# Mutations in an antibody Fv directed at a cadherin domain of human Cadherin-23

The binder, an antibody Fv, covered a surface of a human Cadherin-23 cadherin domain formed by β-strands near the two ends of its sequence and by the adjoining loops. Nothing here was measured experimentally: structures and outcomes alike are computed predictions.

Target sequence: SNASYEAAILENLALGTEIVRVQAYSIDNLNQITYRFNAYTSTQAKALFKIDAITGVITVQGLVDREKGDFYTLTVVADDGGPKVDSTVKVYITVLDENDNSPRF

Starting Fv: VH: QVQLVQSGAEVKKPGASVKVSCKASGYTFTDFDINWVRQAPGQGLEWMGDIDPESGYTQYDKKFQGRVTMTRDTSISTAYMELSRLRSDDTAVYYCARMSFFLRGKTVEAVWGQGTTVTVSS VL: DIQMTQSPSFLSASVGDRVTITCRASQGILLNLAWYQQKPEKAPKRLIYAASKLESGVPSRFSGSGSGTEFTLTISSLQPEDFATYYCQQLSFSTTTFGQGTKLEIK

Predicted structure:
Amino acid sequence: SNASYEAAILENLALGTEIVRVQAYSIDNLNQITYRFNAYTSTQAKALFKIDAITGVITVQGLVDREKGDFYTLTVVADDGGPKVDSTVKVYITVLDENDNSPRF
Amino acid sequence: QVQLVQSGAEVKKPGASVKVSCKASGYTFTDFDINWVRQAPGQGLEWMGDIDPESGYTQYDKKFQGRVTMTRDTSISTAYMELSRLRSDDTAVYYCARMSFFLRGKTVEAVWGQGTTVTVSS
Amino acid sequence: DIQMTQSPSFLSASVGDRVTITCRASQGILLNLAWYQQKPEKAPKRLIYAASKLESGVPSRFSGSGSGTEFTLTISSLQPEDFATYYCQQLSFSTTTFGQGTKLEIK
Repeated sequence: SNASYEAAILENLALGTEIVRVQAYSIDNLNQITYRFNAYTSTQAKALFKIDAITGVITVQGLVDREKGDFYTLTVVADDGGPKVDSTVKVYITVLDENDNSPRF
Repeated sequence: QVQLVQSGAEVKKPGASVKVSCKASGYTFTDFDINWVRQAPGQGLEWMGDIDPESGYTQYDKKFQGRVTMTRDTSISTAYMELSRLRSDDTAVYYCARMSFFLRGKTVEAVWGQGTTVTVSS
Repeated sequence: DIQMTQSPSFLSASVGDRVTITCRASQGILLNLAWYQQKPEKAPKRLIYAASKLESGVPSRFSGSGSGTEFTLTISSLQPEDFATYYCQQLSFSTTTFGQGTKLEIK
């Protein structure tokens, strides 16, 4: 889907771990697509995740700690170098606990 | 109640085409991809492709590229899968399914259509 | 392409047994794995999503574990209604692939 992306990860992933790859296309574009996070992406999220400007691969660059945040929204801009119309897509990252099969009382 | 309801069984001759419909109800149709999966008699599950109902963007497994077309009509919450140049080994049950784990971080259940039997015989 | 390999392809067991089925991905898929149960002439039923989370209404005797490339479905105490074919499925990187299936038969 190009409308949004969903990813589930564990806390404490090794730095550099690939989470998801965003892929945009343009029917009439002959230029390379480049990717970036925009200003709507939180400072906390930018500290934890990065996106490769060429490939659209999102990786972990900071220590993910579920107690500090269990859900992130990344807003990715796809830029084809043409006339200024920003294309954006949302990436939703859910941080799961290894003990998500919660105890029953 | 969230449902995917498919069109009825089809019997086709080799070389023909078949178009299977999949009507969604009980949820916002454009929120989730619709996947198409087939299963030949006695065989495993084979993913064919999917469609994003909001944009109409599709992707197809290499095996079906050139023979399959997936479309949708958002006004009636219906997805379609058309397979052309049918062969006897296309005899299978064809399913549509919503297979997503999450919608914007909230868990969602899988939903499968009841299946559509397509028989290709001379 | 991500290949999914299940083991074993066939499993014979008795009611009450503990059963494990494994699934290996050809490359890392994080937690993007589901387990399905399918009975004859029925649509598949998702049991587990995100590698370890139980679908609503699925009995707690089913559990999933693993991440990356190695995943396991466990049935802690097999019941008569559990005799079926089981599939793993990856949903990473915008495509999906099913394992070849494991047929679980009554001994």

Heavy- and light-chain residues carry the prefixes H: and L:, and unprefixed residues belong to the target. Numbering is sequential along each chain. Each variant was made from, and compared with, the best design so far, termed the baseline.

## 1. H:Phe102Lys/L:Leu31Phe/L:Phe93Arg

In the starting design, H:Phe102 in CDR-H3 lay against Glu6 and Ala8, and L:Leu31 in CDR-L1 against Ile9, Leu10 and Leu96. L:Phe93 in CDR-L3 had no stable contact. The mutations pushed predicted binding sharply downward and were discarded. No reliable pose emerged. Disrupted nonpolar packing was a plausible cause, but no single mutation could be blamed.

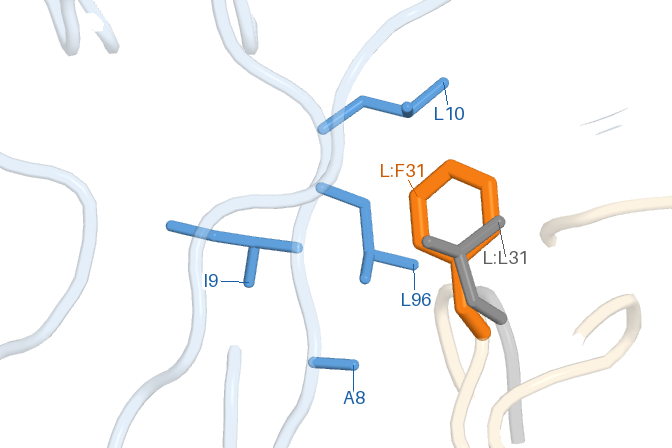
L:Leu31Phe near Ala8, Ile9, Leu10 and Leu96, with the old side chain gray, the new one orange and target residues blue. Throughout, dashed lines are the polar contacts of just the one model drawn; the discussion ignores those that don't recur across predictions.

## 2. H:Asp33Asn

H:Asp33 in CDR-H1 made no consistent contact with the target. Removing its charge was a non-event for modelled binding, and the baseline stood. The asparagine likewise stayed unengaged. Gains elsewhere, at Ser1 and Ala3, may have balanced losses at Glu6 and Leu96.

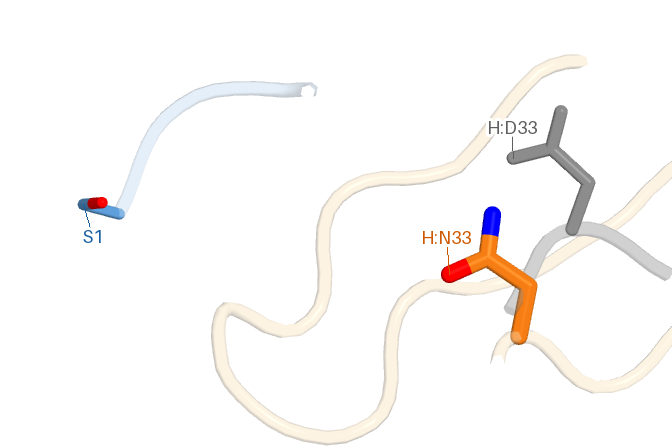
H:Asp33Asn, shown with Ser1.

## 3. H:Tyr57Asp/L:Leu30Asn/L:Ser92His/L:Ser94Pro

H:Tyr57 in CDR-H2 rested on Tyr25 and L:Leu30 in CDR-L1 on Ile19, while neither CDR-L3 serine held a steady contact. Once these mutations were introduced, the predicted interaction strengthened, and the variant became the baseline.

H:Asp57 hydrogen-bonded to Ser1, L:His92 grazed Glu18 and Ile19, and L:Pro94 remained unengaged. L:Asn30 lay against Ile9 and hydrogen-bonded to the Glu18 backbone, while its neighbours L:Leu31 and L:Asn32 gained hydrogen bonds to the Ala8 backbone. An amide side chain can pair with exposed main chain as leucine cannot, which may have seated CDR-L1 along the strand, although this contribution was not isolated.

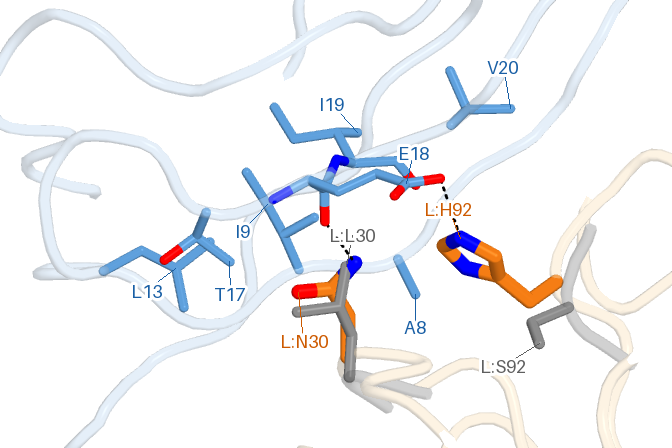
L:Leu30Asn and L:Ser92His near Ala8, Ile9, Glu18 and Ile19.

## 4. H:Asp57Tyr/L:Asn30Leu/L:His92Gln/L:Pro94Ser

In the baseline, H:Asp57 bonded to Ser1, L:Asn30 engaged Ile9 and Glu18, L:His92 brushed Glu18 and Ile19, and L:Pro94 had no stable partner. The computed interaction between the target and this variant suffered, so the baseline was kept.

H:Tyr57 met Ser1 and Tyr25, L:Leu30 returned to Ile19, L:Gln92 bonded to the Ile19 backbone, and L:Ser94 skimmed Gln23. Both CDR-L1 hydrogen bonds to Ala8 disappeared, as did L:Leu31 packing against Leu96, and these losses probably outweighed the new contacts.

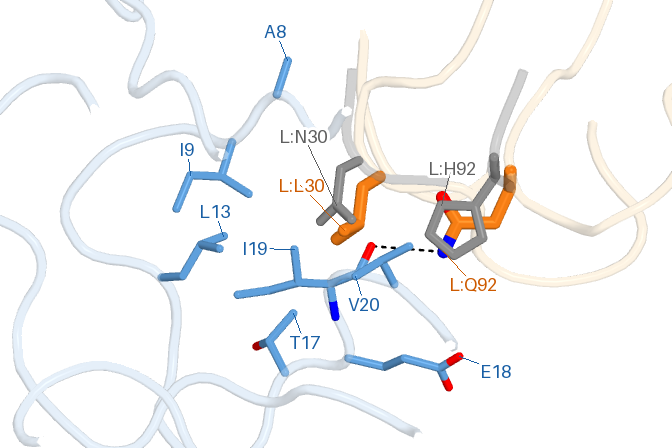
L:Asn30Leu and L:His92Gln near Ala8, Ile9, Glu18 and Ile19.

## 5. L:Asn30Leu/L:Leu91Asn/L:His92Leu

L:Asn30 contacted Ile9 and the Glu18 backbone, L:His92 lightly touched Glu18 and Ile19, and L:Leu91 in CDR-L3 had no regular contact. The variant behaved in the model as a compromised binder and was dropped.

L:Leu30 lay against Ile9 and Ile19, L:Asn91 and L:Leu92 made only glancing contacts, and H:Asp57 lost its bond to Ser1. Added nonpolar contact apparently failed to replace the lost hydrogen bonds.

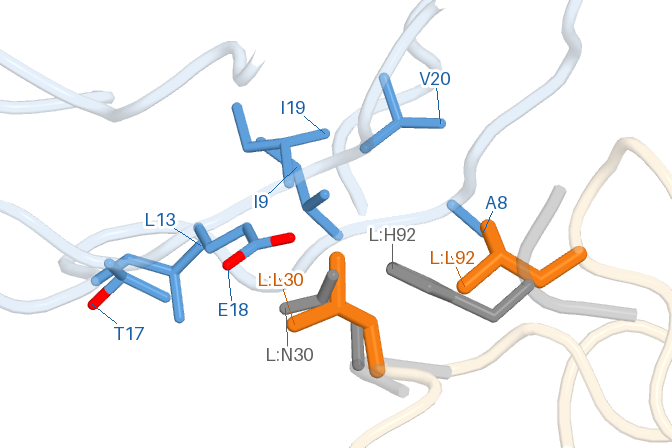
L:Asn30Leu and L:His92Leu near Ile9, Glu18, Ile19 and Val20.

## 6. H:Ser100Arg

H:Ser100 in CDR-H3 had no lasting contact with the target. Carrying arginine there, the binder was slightly improved in predicted binding and became the baseline. H:Arg100 hydrogen-bonded to the side chain and backbone of Ser4 and lay against Glu6. Its length and positive charge probably suited this acidic stretch of strand.

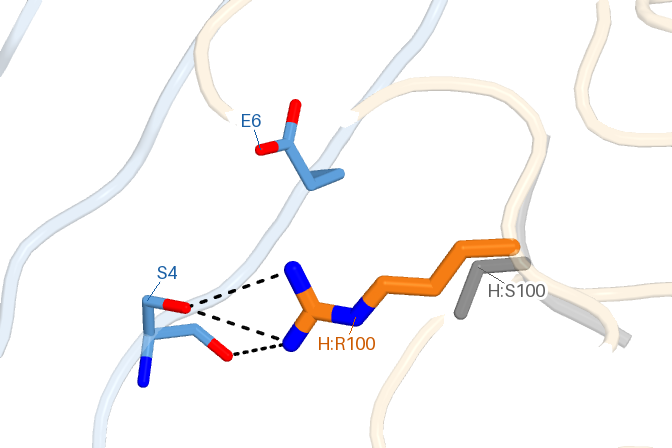
H:Ser100Arg with Ser4 and Glu6.

## 7. L:Phe93Ser

In this baseline, L:Phe93 rested against Tyr5, Glu6 and Val20. Serine moved predicted binding essentially nowhere and was not retained. It made no steady contact, suggesting that the ring was dispensable here or that new contacts from H:Asp57 to Ser1 and L:His92 to Ile19 compensated.

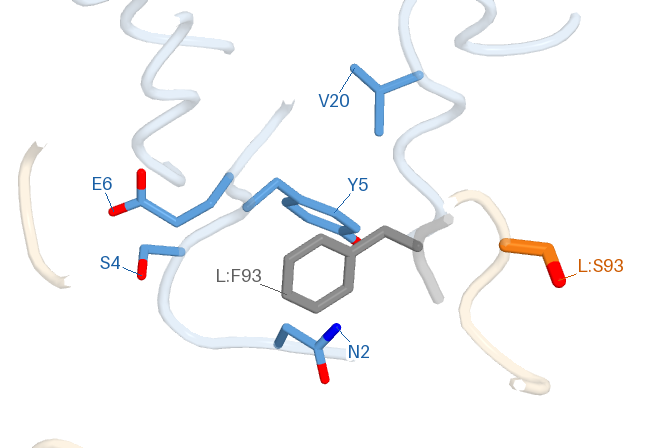
L:Phe93Ser near Tyr5, Glu6 and Val20.

## 8. H:Arg100Lys

H:Arg100 bonded to Ser4 and leaned on Glu6. The exchange proved about neutral for modelled binding, and arginine was kept. Lysine only grazed both residues, while H:Glu54 gained hydrogen bonds to Ser1 and Asn2. Those bonds may have compensated, or positive charge near Glu6 may have mattered more than the bonds to Ser4.

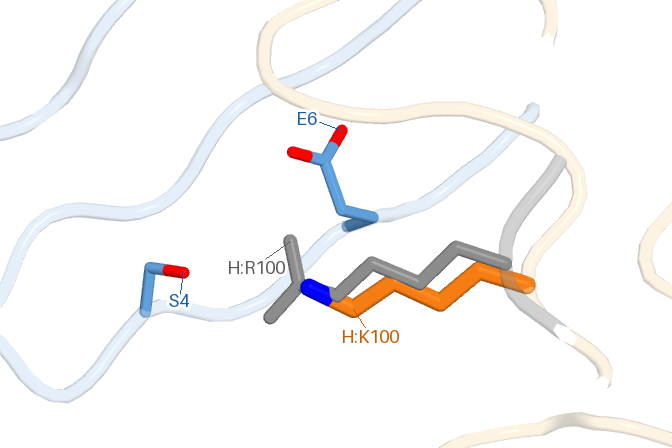
H:Arg100Lys with Ser4 and Glu6.

## 9. H:Phe102Pro/H:Gly105Arg/L:His92Leu

H:Phe102 sat against Glu6 and Thr94. H:Gly105 skimmed Glu6, Phe71 and Thr94, and L:His92 skimmed Glu18, Ile19 and Val20. With these mutations in place, the predicted interaction weakened greatly, and the baseline stood.

H:Pro102 and L:Leu92 scarcely reached the target, and H:Arg105 found no stable partner. Hydrogen bonds from H:Arg100 to Ser4 and from the H:Arg104 backbone to Glu6 were lost. Adding a proline and replacing a glycine may have reshaped CDR-H3, though the effects were not separated.

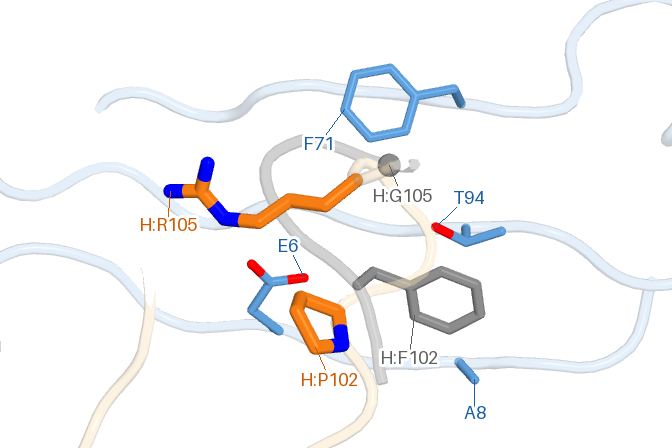
H:Phe102Pro and H:Gly105Arg near Glu6, Ala8, Phe71 and Thr94.

## 10. H:Phe32His/H:Thr58Ala/L:Asn30Leu

H:Phe32 in CDR-H1 had no steady contact, H:Thr58 in CDR-H2 brushed Ser1, and L:Asn30 engaged Ile9 and Glu18. The modelled interaction suffered severely, and the variant was discarded.

Contacts at the two heavy-chain positions were unchanged, whereas L:Leu30 moved onto Ile19. The pose shifted, and CDR-H3 lost hydrogen bonds to Ser4 and Glu6. Removing the asparagine may have contributed, as may indirect effects of the heavy-chain mutations on loop shape.

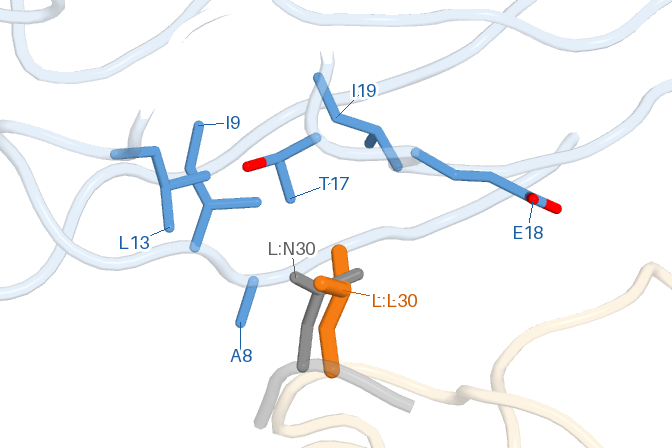
L:Asn30Leu near Ile9, Glu18 and Ile19.

## 11. H:Asp52Phe

H:Asp52 in CDR-H2 hydrogen-bonded to the Ala3 backbone. In the prediction, the variant behaved as a binder roughly equivalent to the baseline and was not adopted. Phenylalanine rested on Ala3 instead, suggesting that this terminal segment accepted either polar or nonpolar contact.

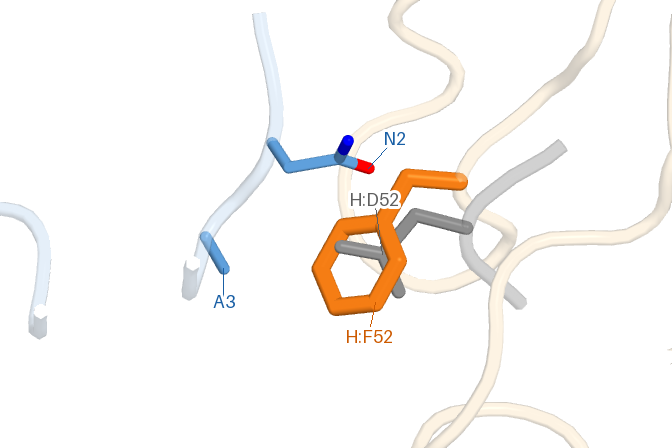
H:Asp52Phe with Asn2 and Ala3.

## 12. H:Asp33Asn/H:Phe101Leu/H:Thr107Pro

H:Asp33 grazed Asn2, while H:Phe101 and H:Thr107 in CDR-H3 had no consistent target contact. Carrying these mutations, the binder was improved in computed binding and became the baseline.

None of the new residues steadily touched the target, and H:Arg100 lost its bond to the Ser4 backbone, so these contacts did not explain the gain. Because H:Asp33Asn alone had been neutral in the starting design, an effect on CDR-H3 conformation was one possibility.

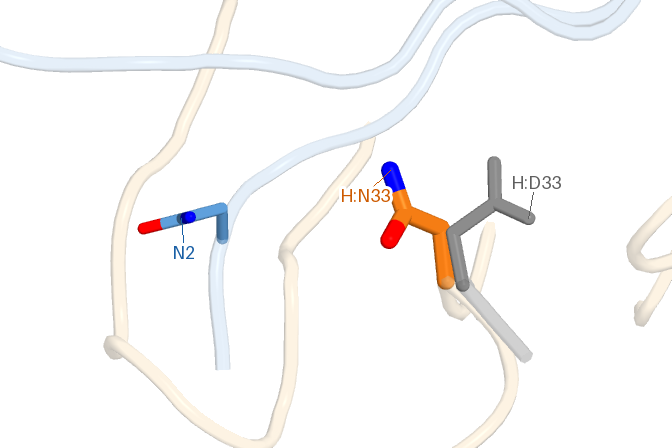
H:Asp33Asn, shown with Asn2.

## 13. H:Arg104Tyr/L:Asn30Leu/L:His92Leu/L:Phe93Gly

H:Arg104 lay against Tyr92 and bonded through its backbone to Glu6. L:Asn30 engaged Ile9 and Glu18, L:His92 now hydrogen-bonded to Glu18, and L:Phe93 rested on Tyr5 and Glu6. Together, the mutations pushed predicted binding neither up nor down, and the baseline was kept.

In a shifted pose, H:Tyr104 met Phe71, L:Leu30 met Ile19, and L:Leu92 met Ala7 and Val20, while L:Gly93 made only faint contact. This packing, with new H:Asp57 bonds to Ser1 and Asn2, may have offset losing the H:Arg100 salt bridge to Glu6 and the L:Leu31 bond to Ala8.

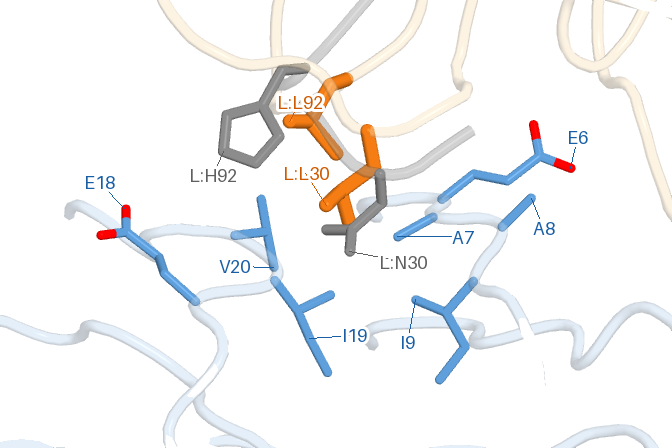
L:Asn30Leu and L:His92Leu near Ala7, Glu18, Ile19 and Val20.

## 14. L:Phe93Gly

The L:Phe93 ring lay against Tyr5 and Glu6. On its own, glycine was a loss for predicted binding and was not retained. It merely brushed Arg21, and as the pose shifted, H:Arg104 lost Glu6 and Tyr92 and L:Asn30 lost Ile9. Since serine had been tolerated in an earlier baseline, added backbone flexibility may have mattered more than the missing ring. The accompanying mutations in variant 13 presumably masked this cost.

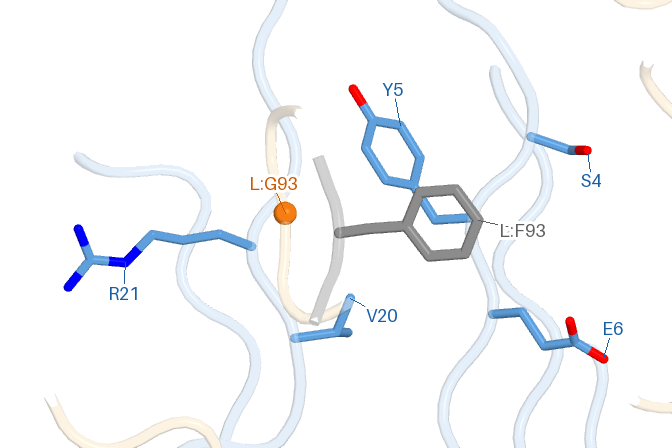
L:Phe93Gly near Tyr5, Glu6, Val20 and Arg21.

## The resulting design

Variant 12 was the best design overall, combining H:Asp33Asn/H:Tyr57Asp/H:Ser100Arg/H:Phe101Leu/H:Thr107Pro with L:Leu30Asn/L:Ser92His/L:Ser94Pro. Its predicted binding was far better than that of the starting Fv, and its interface was modelled with moderate confidence.

Final Fv: VH: QVQLVQSGAEVKKPGASVKVSCKASGYTFTDFNINWVRQAPGQGLEWMGDIDPESGDTQYDKKFQGRVTMTRDTSISTAYMELSRLRSDDTAVYYCARMRLFLRGKPVEAVWGQGTTVTVSS VL: DIQMTQSPSFLSASVGDRVTITCRASQGINLNLAWYQQKPEKAPKRLIYAASKLESGVPSRFSGSGSGTEFTLTISSLQPEDFATYYCQQLHFPTTTFGQGTKLEIK

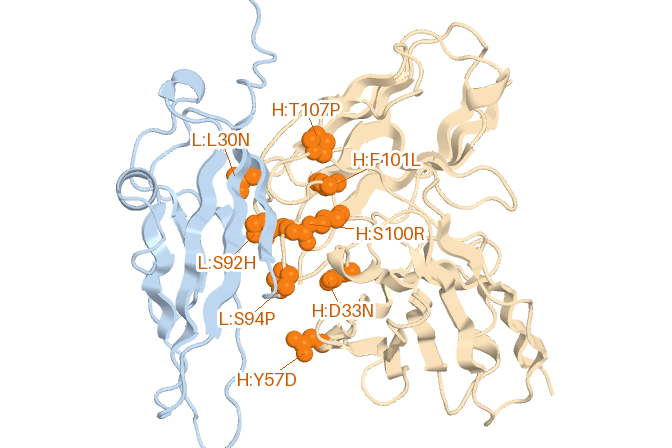
The final complex, with the target pale blue, the binder pale orange and side chains differing from the start as orange spheres.

## What the predictions favored

The predictions favored a binder that followed the strand from Ser4 to Leu10. In CDR-L1, this meant an amide at L:Asn30 for the Glu18 backbone, an aliphatic L:Leu31 against Ile9, Leu10 and Leu96, and hydrogen bonds from L:Leu31 and L:Asn32 to the Ala8 backbone. In CDR-H3, it meant a long, positive side chain at H:100 near Ser4 and Glu6, the H:Phe102 ring against Glu6, and H:Arg104 spanning Glu6 and Tyr92. L:His92 added a hydrogen bond to Glu18, whereas H:52 accepted aspartate or phenylalanine and L:93 accepted phenylalanine or serine.

The predictions disfavored glycine at L:93 on its own, and the combinations that replaced H:Phe102 or L:Leu31. Combinations restoring leucine at L:30 also fared worse, except for one that broke even in a shifted pose with new nonpolar contacts.